# A nanobody interface on a bacterial response regulatory domain

The target was a bacterial response regulatory domain-containing protein.

Target sequence: MSKIYTVLLVDDDPDYLFHVAFYLRKAGFEVIAVESQAEAEQVIAKMKPDIAIFDLMMESDDSGFILCYKLKRKYPEVPVILATAVSRETGITFGLSGGQDRDWIRADLYLEKGVRPEQMELEIRKLLKI

Starting nanobody, numbered sequentially along the chain: QVQLVESGGGSVQAGGSLRLSCAASGNTSSIKTMGWFRQGPGKEREGVASILPSIDVTYYTDSVKGRFTISQDNAKNTIYLQMNSLKPEDTAMYFCAGSRYRTLSHFAPEEVDYWGRGTQVTVSS

In silico complex, binder last:
Amino acid sequence: MSKIYTVLLVDDDPDYLFHVAFYLRKAGFEVIAVESQAEAEQVIAKMKPDIAIFDLMMESDDSGFILCYKLKRKYPEVPVILATAVSRETGITFGLSGGQDRDWIRADLYLEKGVRPEQMELEIRKLLKI
Amino acid sequence: QVQLVESGGGSVQAGGSLRLSCAASGNTSSIKTMGWFRQGPGKEREGVASILPSIDVTYYTDSVKGRFTISQDNAKNTIYLQMNSLKPEDTAMYFCAGSRYRTLSHFAPEEVDYWGRGTQVTVSS
């Protein structure tokens, strides 16, 4: 029996959250869908997902970076996708902390929220090596 | 083949307390999220509180934070809603709800797979 992978999906847009969770569940993933940084932190404290997808901007402009830091601090091996409406070429991924501290917050992939769900699934499978 | 049965509703004066219970039976392993909705007169059904039983993580709508507490007894497949400092605005039919999916914070009625019949809570001034 093949392993069922758990995705922690965090986004404060309920329609986006529902649509992406629906697609990934149909693709065979277990999905924990969460609408806020505060609730996502509760989940990270209680269990280890196989991969996480965090919306970059939620309660604050750096919510996704904070979640990535907290998850990586507790589970360094878990891949993290940061989903953003802003291209990473604009430099948003750096502006949250001083130089040395930013090396500890690095996400595994930055992805535009407008990509098709099929692209999201592909990137997840690449990071999970499945 | 899942049944949700609520109990504990009733009438109380403002400032009082009530504790609701919801017992799940049948294929309860299919339930990944449980919670409470309420519907006041002439209003749409709204989420109140929810819990992910497997990891004991909870969510509350802003209007009840600090006053209501959702909890569970997994051995009995039962969740509870302790309602303190009740206000007339809390008057509503309260429904137990369950979903096959783990969704925290947003638990829209459209995402509910199983509904209880509801229990009336009436708070008088």

All structures were model-generated, and the binding effects were predicted from them rather than measured.

## CDR2 and the CDR3 contact with target Glu35

Round 1 combined I55L and H106G. The binder's Ile55 had rested against target Val43 and Met47, with a backbone hydrogen bond to Lys46. Its His106 had touched target Pro14 and hydrogen-bonded to Glu35. Predicted binding was essentially unchanged, so the starting design remained the reference, the design on which further changes were made. Leu55 lost Val43, and Gly106 kept only a backbone bond to Glu35. A new bond from binder Ser105 to the Glu35 backbone may have compensated.

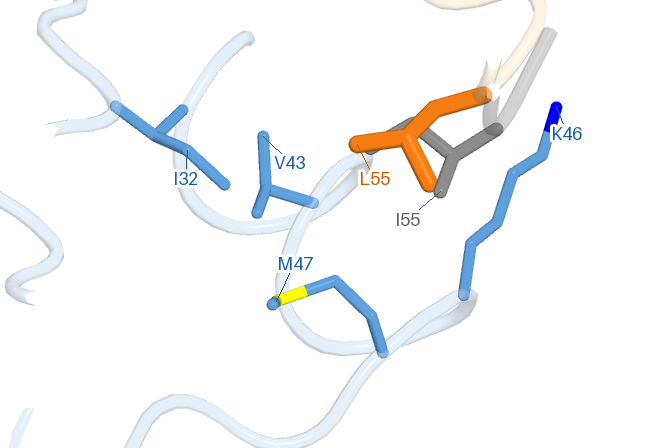
I55L beside target Val43, Lys46 and Met47, with the old side chain gray, the new one orange and target residues blue. In every panel, a dashed line is a polar contact in that particular model; the discussion ignores those that don't recur across predictions.

Round 2 paired L52V, at a leucine that only grazed target Ile32, with H106Y, at the histidine facing Pro14 and Glu35. The predicted effect was strongly negative, and the pair was dropped. The nanobody could not be placed reliably on the target. Since glycine had been tolerated at 106, tyrosine's bulk was a plausible cause, although L52V could also have contributed.

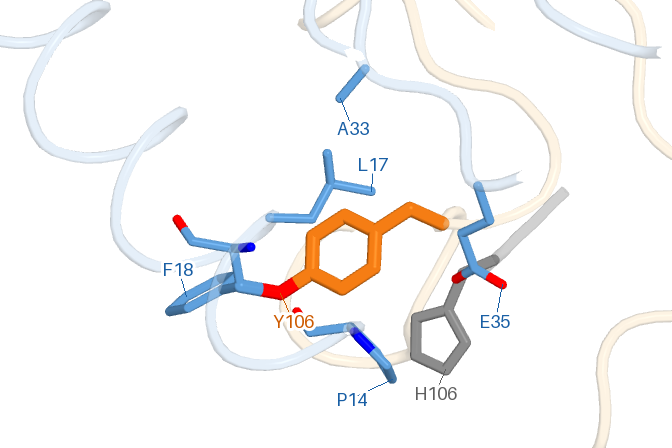
H106Y near target Pro14, Phe18 and Glu35.

In round 3, H106Y came with E111V, which replaced a binder glutamate lying against target Phe18. This brought a large predicted loss, and neither change was kept. Again there was no dependable model of the complex. The shared tyrosine became the stronger suspect, though it had not been tested alone.

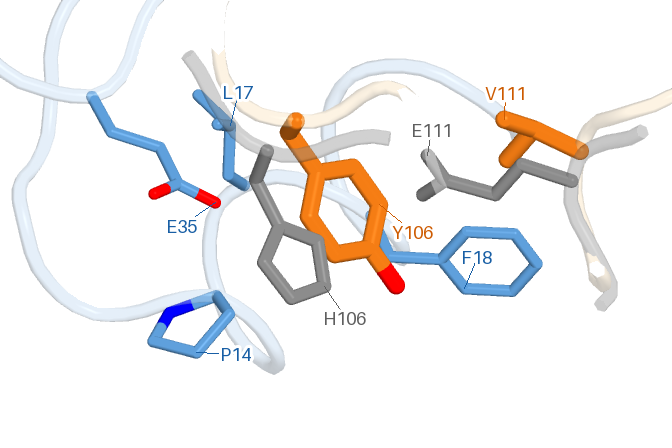
H106Y and E111V with target Pro14, Leu17, Phe18 and Glu35.

## The target strand around Ala33 and nearby Glu39

Round 4 introduced R102P and S105T. Binder Arg102 had formed a salt bridge with target Glu30, leaned on Ile32, and made backbone hydrogen bonds to Arg25 and Ala33. Binder Ser105 had touched target Glu35. The modelled interaction became far weaker, and the reference stood. No trustworthy arrangement emerged, so the loss could not be traced to either change.

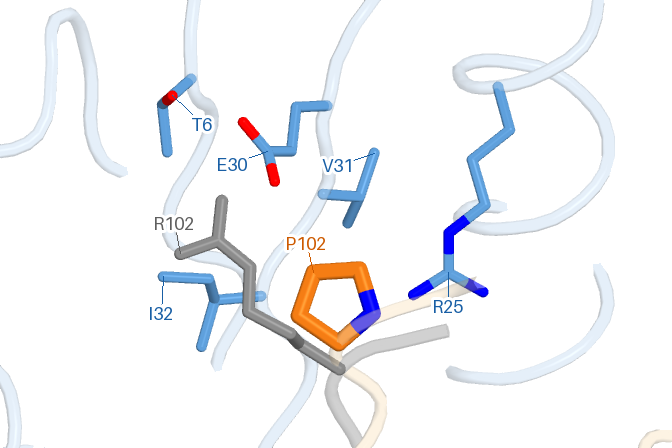
R102P beside target Arg25, Glu30, Val31 and Ile32.

Round 5 made Y59F and L104Y. Both original binder residues had contacted target Glu39, and Leu104 had also paired its backbone with that of target Ala33. The changes were predicted to impair binding severely and were discarded. The binding geometry was too uncertain to read. A larger ring at 104 might have crowded the backbone pairing, but the missing hydroxyl at 59 could not be excluded.

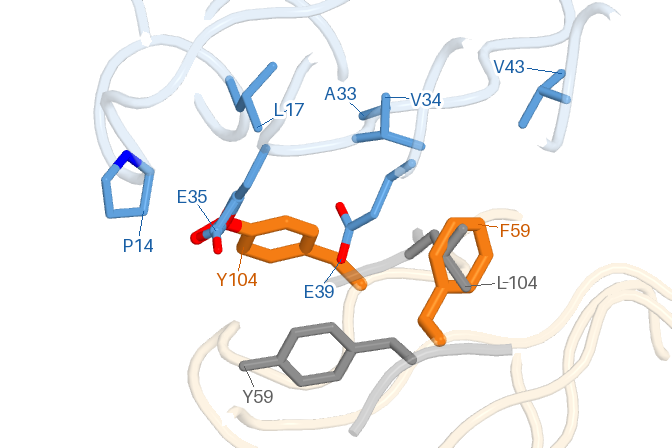
L104Y and Y59F near target Ala33, Val34, Glu35 and Glu39.

Round 6 tested R102P alone, removing the arginine that lay along target Glu30 and Ile32. The predicted loss was large, so arginine stayed. With no reliable complex to inspect, the cause remained an inference: proline has no charge or backbone NH and restricts a loop's shape, which this version of CDR3 apparently tolerated poorly.

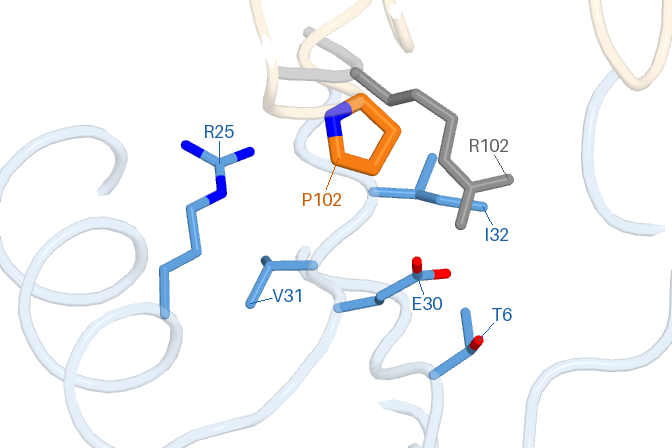
R102P with target Arg25, Glu30 and Ile32.

Round 7 brought Y59S, at the tyrosine against target Glu39, and R102K, at the arginine bridging to target Glu30. The predicted effect was positive, and this design became the reference. Ser59 hydrogen-bonded to Glu39, while Lys102, also long and positively charged, preserved the salt bridge and both backbone bonds. Binder Ser105 gained a bond to the backbone of target Glu35, and binder His106 lost its own backbone bond to that residue. Either change could have supplied the benefit.

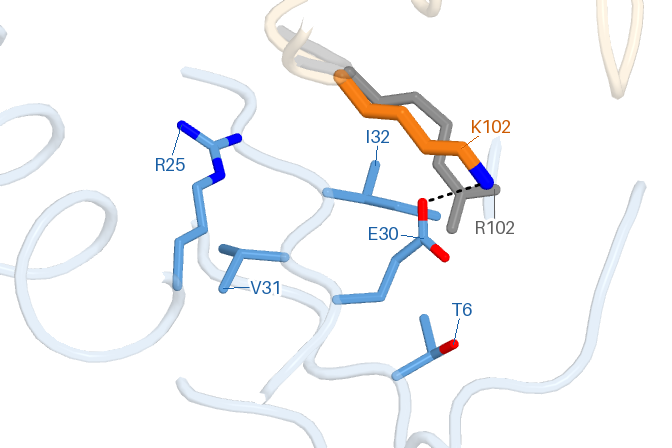
R102K facing target Arg25, Glu30 and Ile32.

## The margins of the interface

Round 8 made a single CDR3 change, A108P, at an alanine with no persistent target contact. The modelled interaction grew stronger, and the proline was carried forward. It had no steady partner either, so contacts did not explain the gain. Proline may have stiffened the loop in a shape suited to binding.

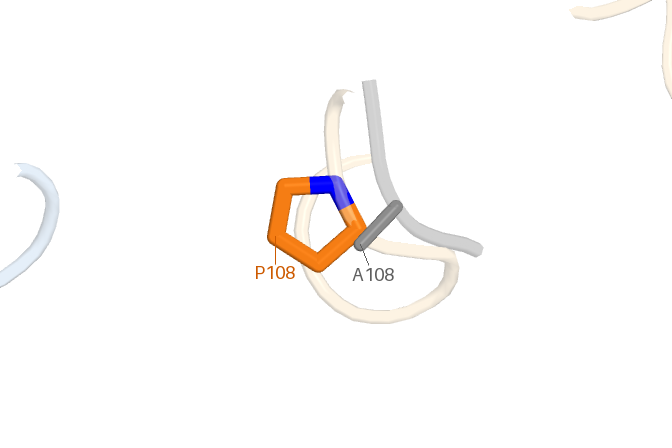
A108P, with no target residue close enough to be drawn.

Round 9 combined S54D and S59G in CDR2. Binder Ser54 had made no lasting contact, whereas Ser59 had hydrogen-bonded to target Glu39. The result was a predicted gain, and both changes entered the reference. Asp54 found no regular partner, and Gly59 only brushed Glu39, so that hydrogen bond appeared dispensable. Binder Pro108 now lay against target Phe18, while binder Ile55 lost target Val43. The loops may have settled differently, but neither change could be credited alone.

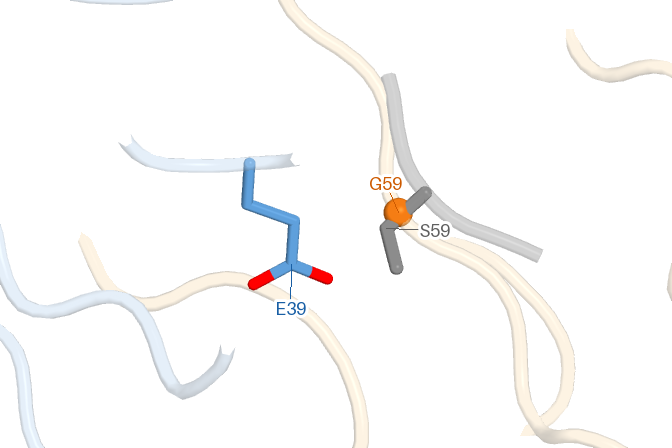
S59G next to target Glu39.

## CDR3 opposite target Arg25 and Glu30

Round 10 applied K102P and S105T. Binder Lys102 had engaged target Arg25, Glu30, Ile32 and Ala33, while Ser105 had touched target Glu35 and by now hydrogen-bonded to Glu39. The predicted effect was negative, and the pair was set aside. Pro102 retained Ile32 and the Ala33 backbone bond, so proline could be accommodated in this background. However, it lost Arg25 and Glu30, and Thr105 held no steady contact. Losses at either position could have explained the result.

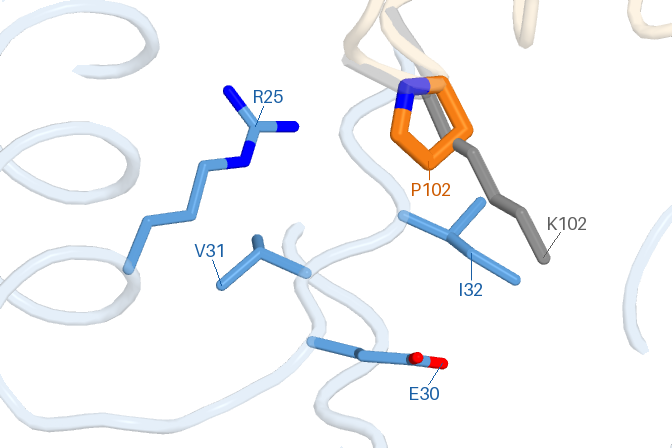
K102P alongside target Arg25, Glu30, Val31 and Ile32.

Round 11 restored two starting residues through D54S and K102R. The binder's aspartate had lacked a stable partner, and its lysine had both lain against target Glu30 and formed a salt bridge with it. The modelled interaction weakened, leaving the reference in place. Arg102 kept the bridge and backbone bonds without the close packing on Glu30, and Ser54 remained unengaged. Lysine may have fitted better, or Asp54 may have helped indirectly.

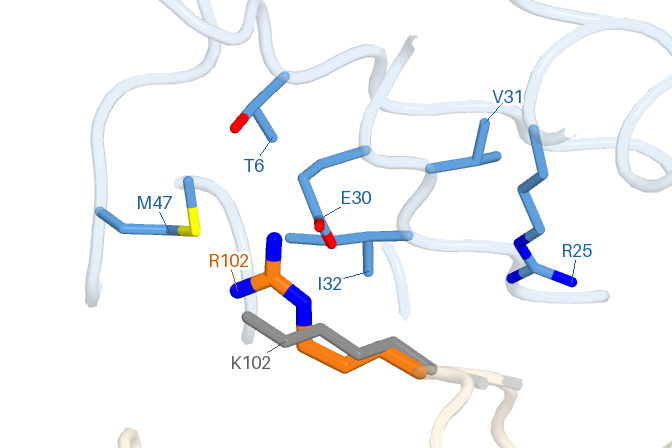
K102R near target Arg25, Glu30, Ile32 and Met47.

Round 12 joined Y101H, at a tyrosine resting on target Arg25, with K102Q, at the lysine paired with target Glu30. The predicted effect was about neutral, and the reference was retained. His101 still lay against Arg25. Gln102 kept both backbone bonds and the contact with target Ile32, but no longer engaged Glu30. Elsewhere, binder Ile55 regained target Val43, while binder Val57 and Pro108 parted from target Lys46 and Phe18, respectively. The salt bridge thus seemed nonessential, at least alongside His101.

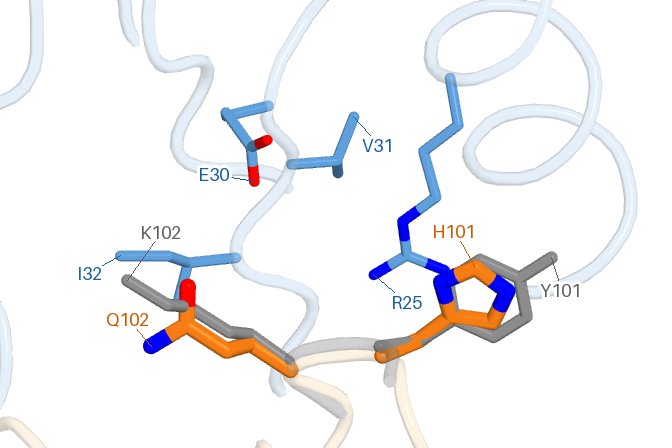
K102Q and Y101H with target Arg25, Glu30 and Ile32.

Round 13 changed only that Glu30-bound lysine, through K102N. The change was predicted to impair binding and was not adopted. Asn102 made the same kinds of contact as glutamine had, so the missing salt bridge was an incomplete explanation. Asparagine's shorter reach may have mattered, or His101 may have offset a cost in the previous round.

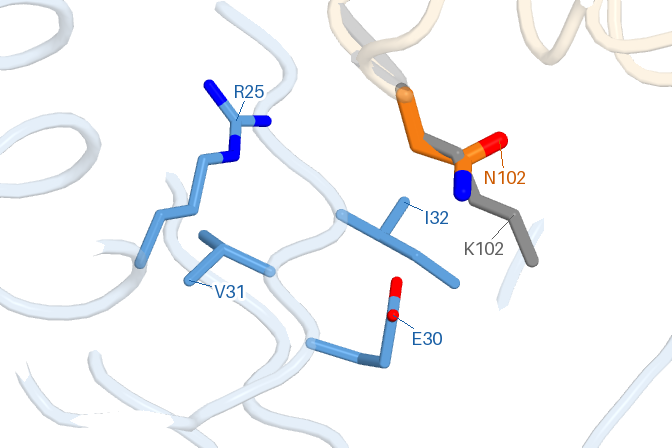
K102N opposite target Arg25, Glu30, Val31 and Ile32.

Round 14 combined G59S, where glycine had scarcely reached target Glu39, with Y101R, where tyrosine had lain against target Arg25. A large predicted loss followed, and both were rejected. Ser59 recovered its bond to Glu39, but Arg101 put a positive charge beside Arg25. Binder Lys102 lost its backbone bond to target Ala33, binder Ser105 acquired one, and Thr103 and Leu104 between them lost packing contacts. Charge repulsion probably shifted CDR3, a likelier main cause than a serine already present in earlier references.

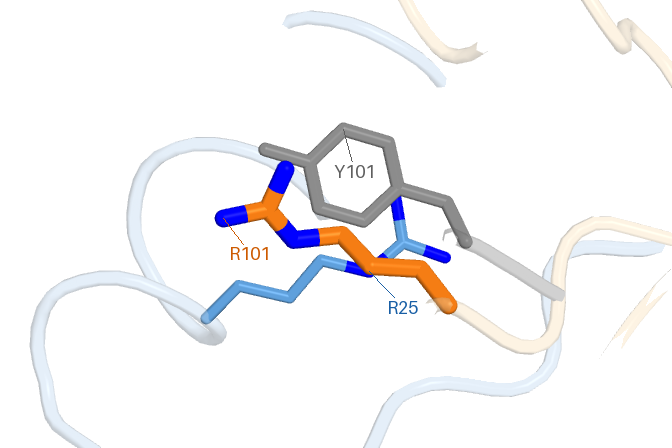
Y101R beside target Arg25.

## Loop positions flanking the contacts

Round 15 made P53T in CDR2 and F107I in CDR3, where neither original residue had consistently touched the target. The pair was predicted to improve binding and became the reference. Thr53 and Ile107 also lacked steady contacts, leaving the gain unexplained by direct interactions. An effect on the shape of either loop was possible.

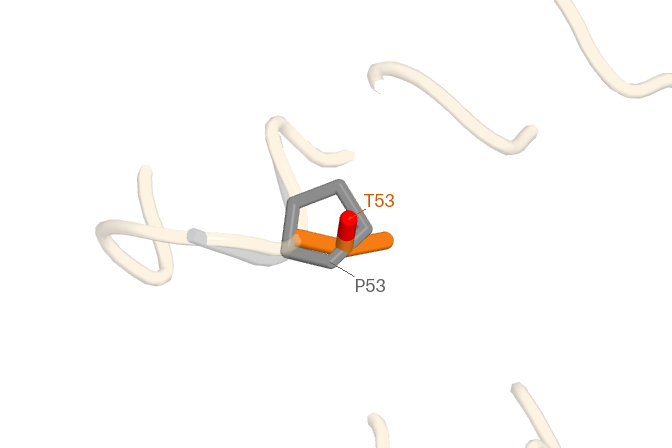
P53T, with no target residue near enough to be shown.

## The interface as a whole

The round 15 design was the best overall, with predicted binding far stronger than at the start and a confidently modelled interface. It carried P53T, S54D, Y59G, R102K, F107I and A108P.

Final sequence: QVQLVESGGGSVQAGGSLRLSCAASGNTSSIKTMGWFRQGPGKEREGVASILTDIDVTGYTDSVKGRFTISQDNAKNTIYLQMNSLKPEDTAMYFCAGSRYKTLSHIPPEEVDYWGRGTQVTVSS

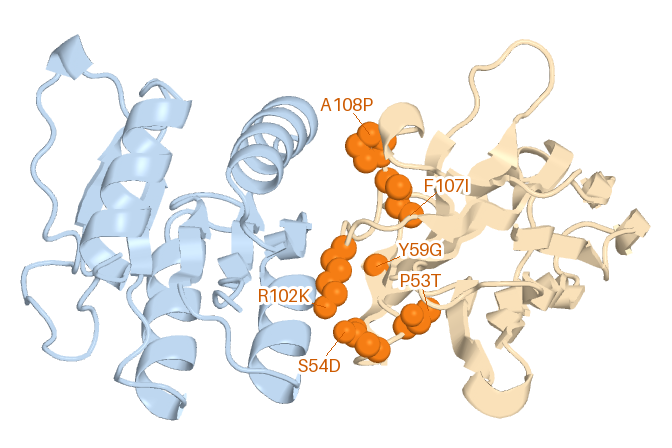
The final complex, with the target pale blue, the binder pale orange and side chains that differ from the start as orange spheres.

The predictions favored a binder anchored by backbone hydrogen bonds in two regions. In CDR2, residues 55, 56 and 58 bonded to the target helix at Lys46 and Gln42, while nonpolar Ile55 and Val57 covered target Met47 and Val43. In CDR3, residues 102 and 104 paired with the backbone of target Ala33. Around that anchor, binder Thr103, Ser105 and His106 hydrogen-bonded to target Arg25, Glu39 and Glu35, respectively. Binder Pro108 and Glu111 met target Phe18, and Glu111 also formed a salt bridge with Arg25.

Among binder side chains, the predictions favored a long one with a polar tip at 102, such as lysine, an uncharged ring at 101, and proline at 108. Leucine at 104 and a small residue at 59 suited the best design, although neither was tested in isolation. They disfavored proline or asparagine at 102 and, on the evidence of paired changes, a positive charge at 101 or tyrosine at 104 or 106. They also rewarded changes at loop positions with no steady target contact, where the backbone anchors stayed intact.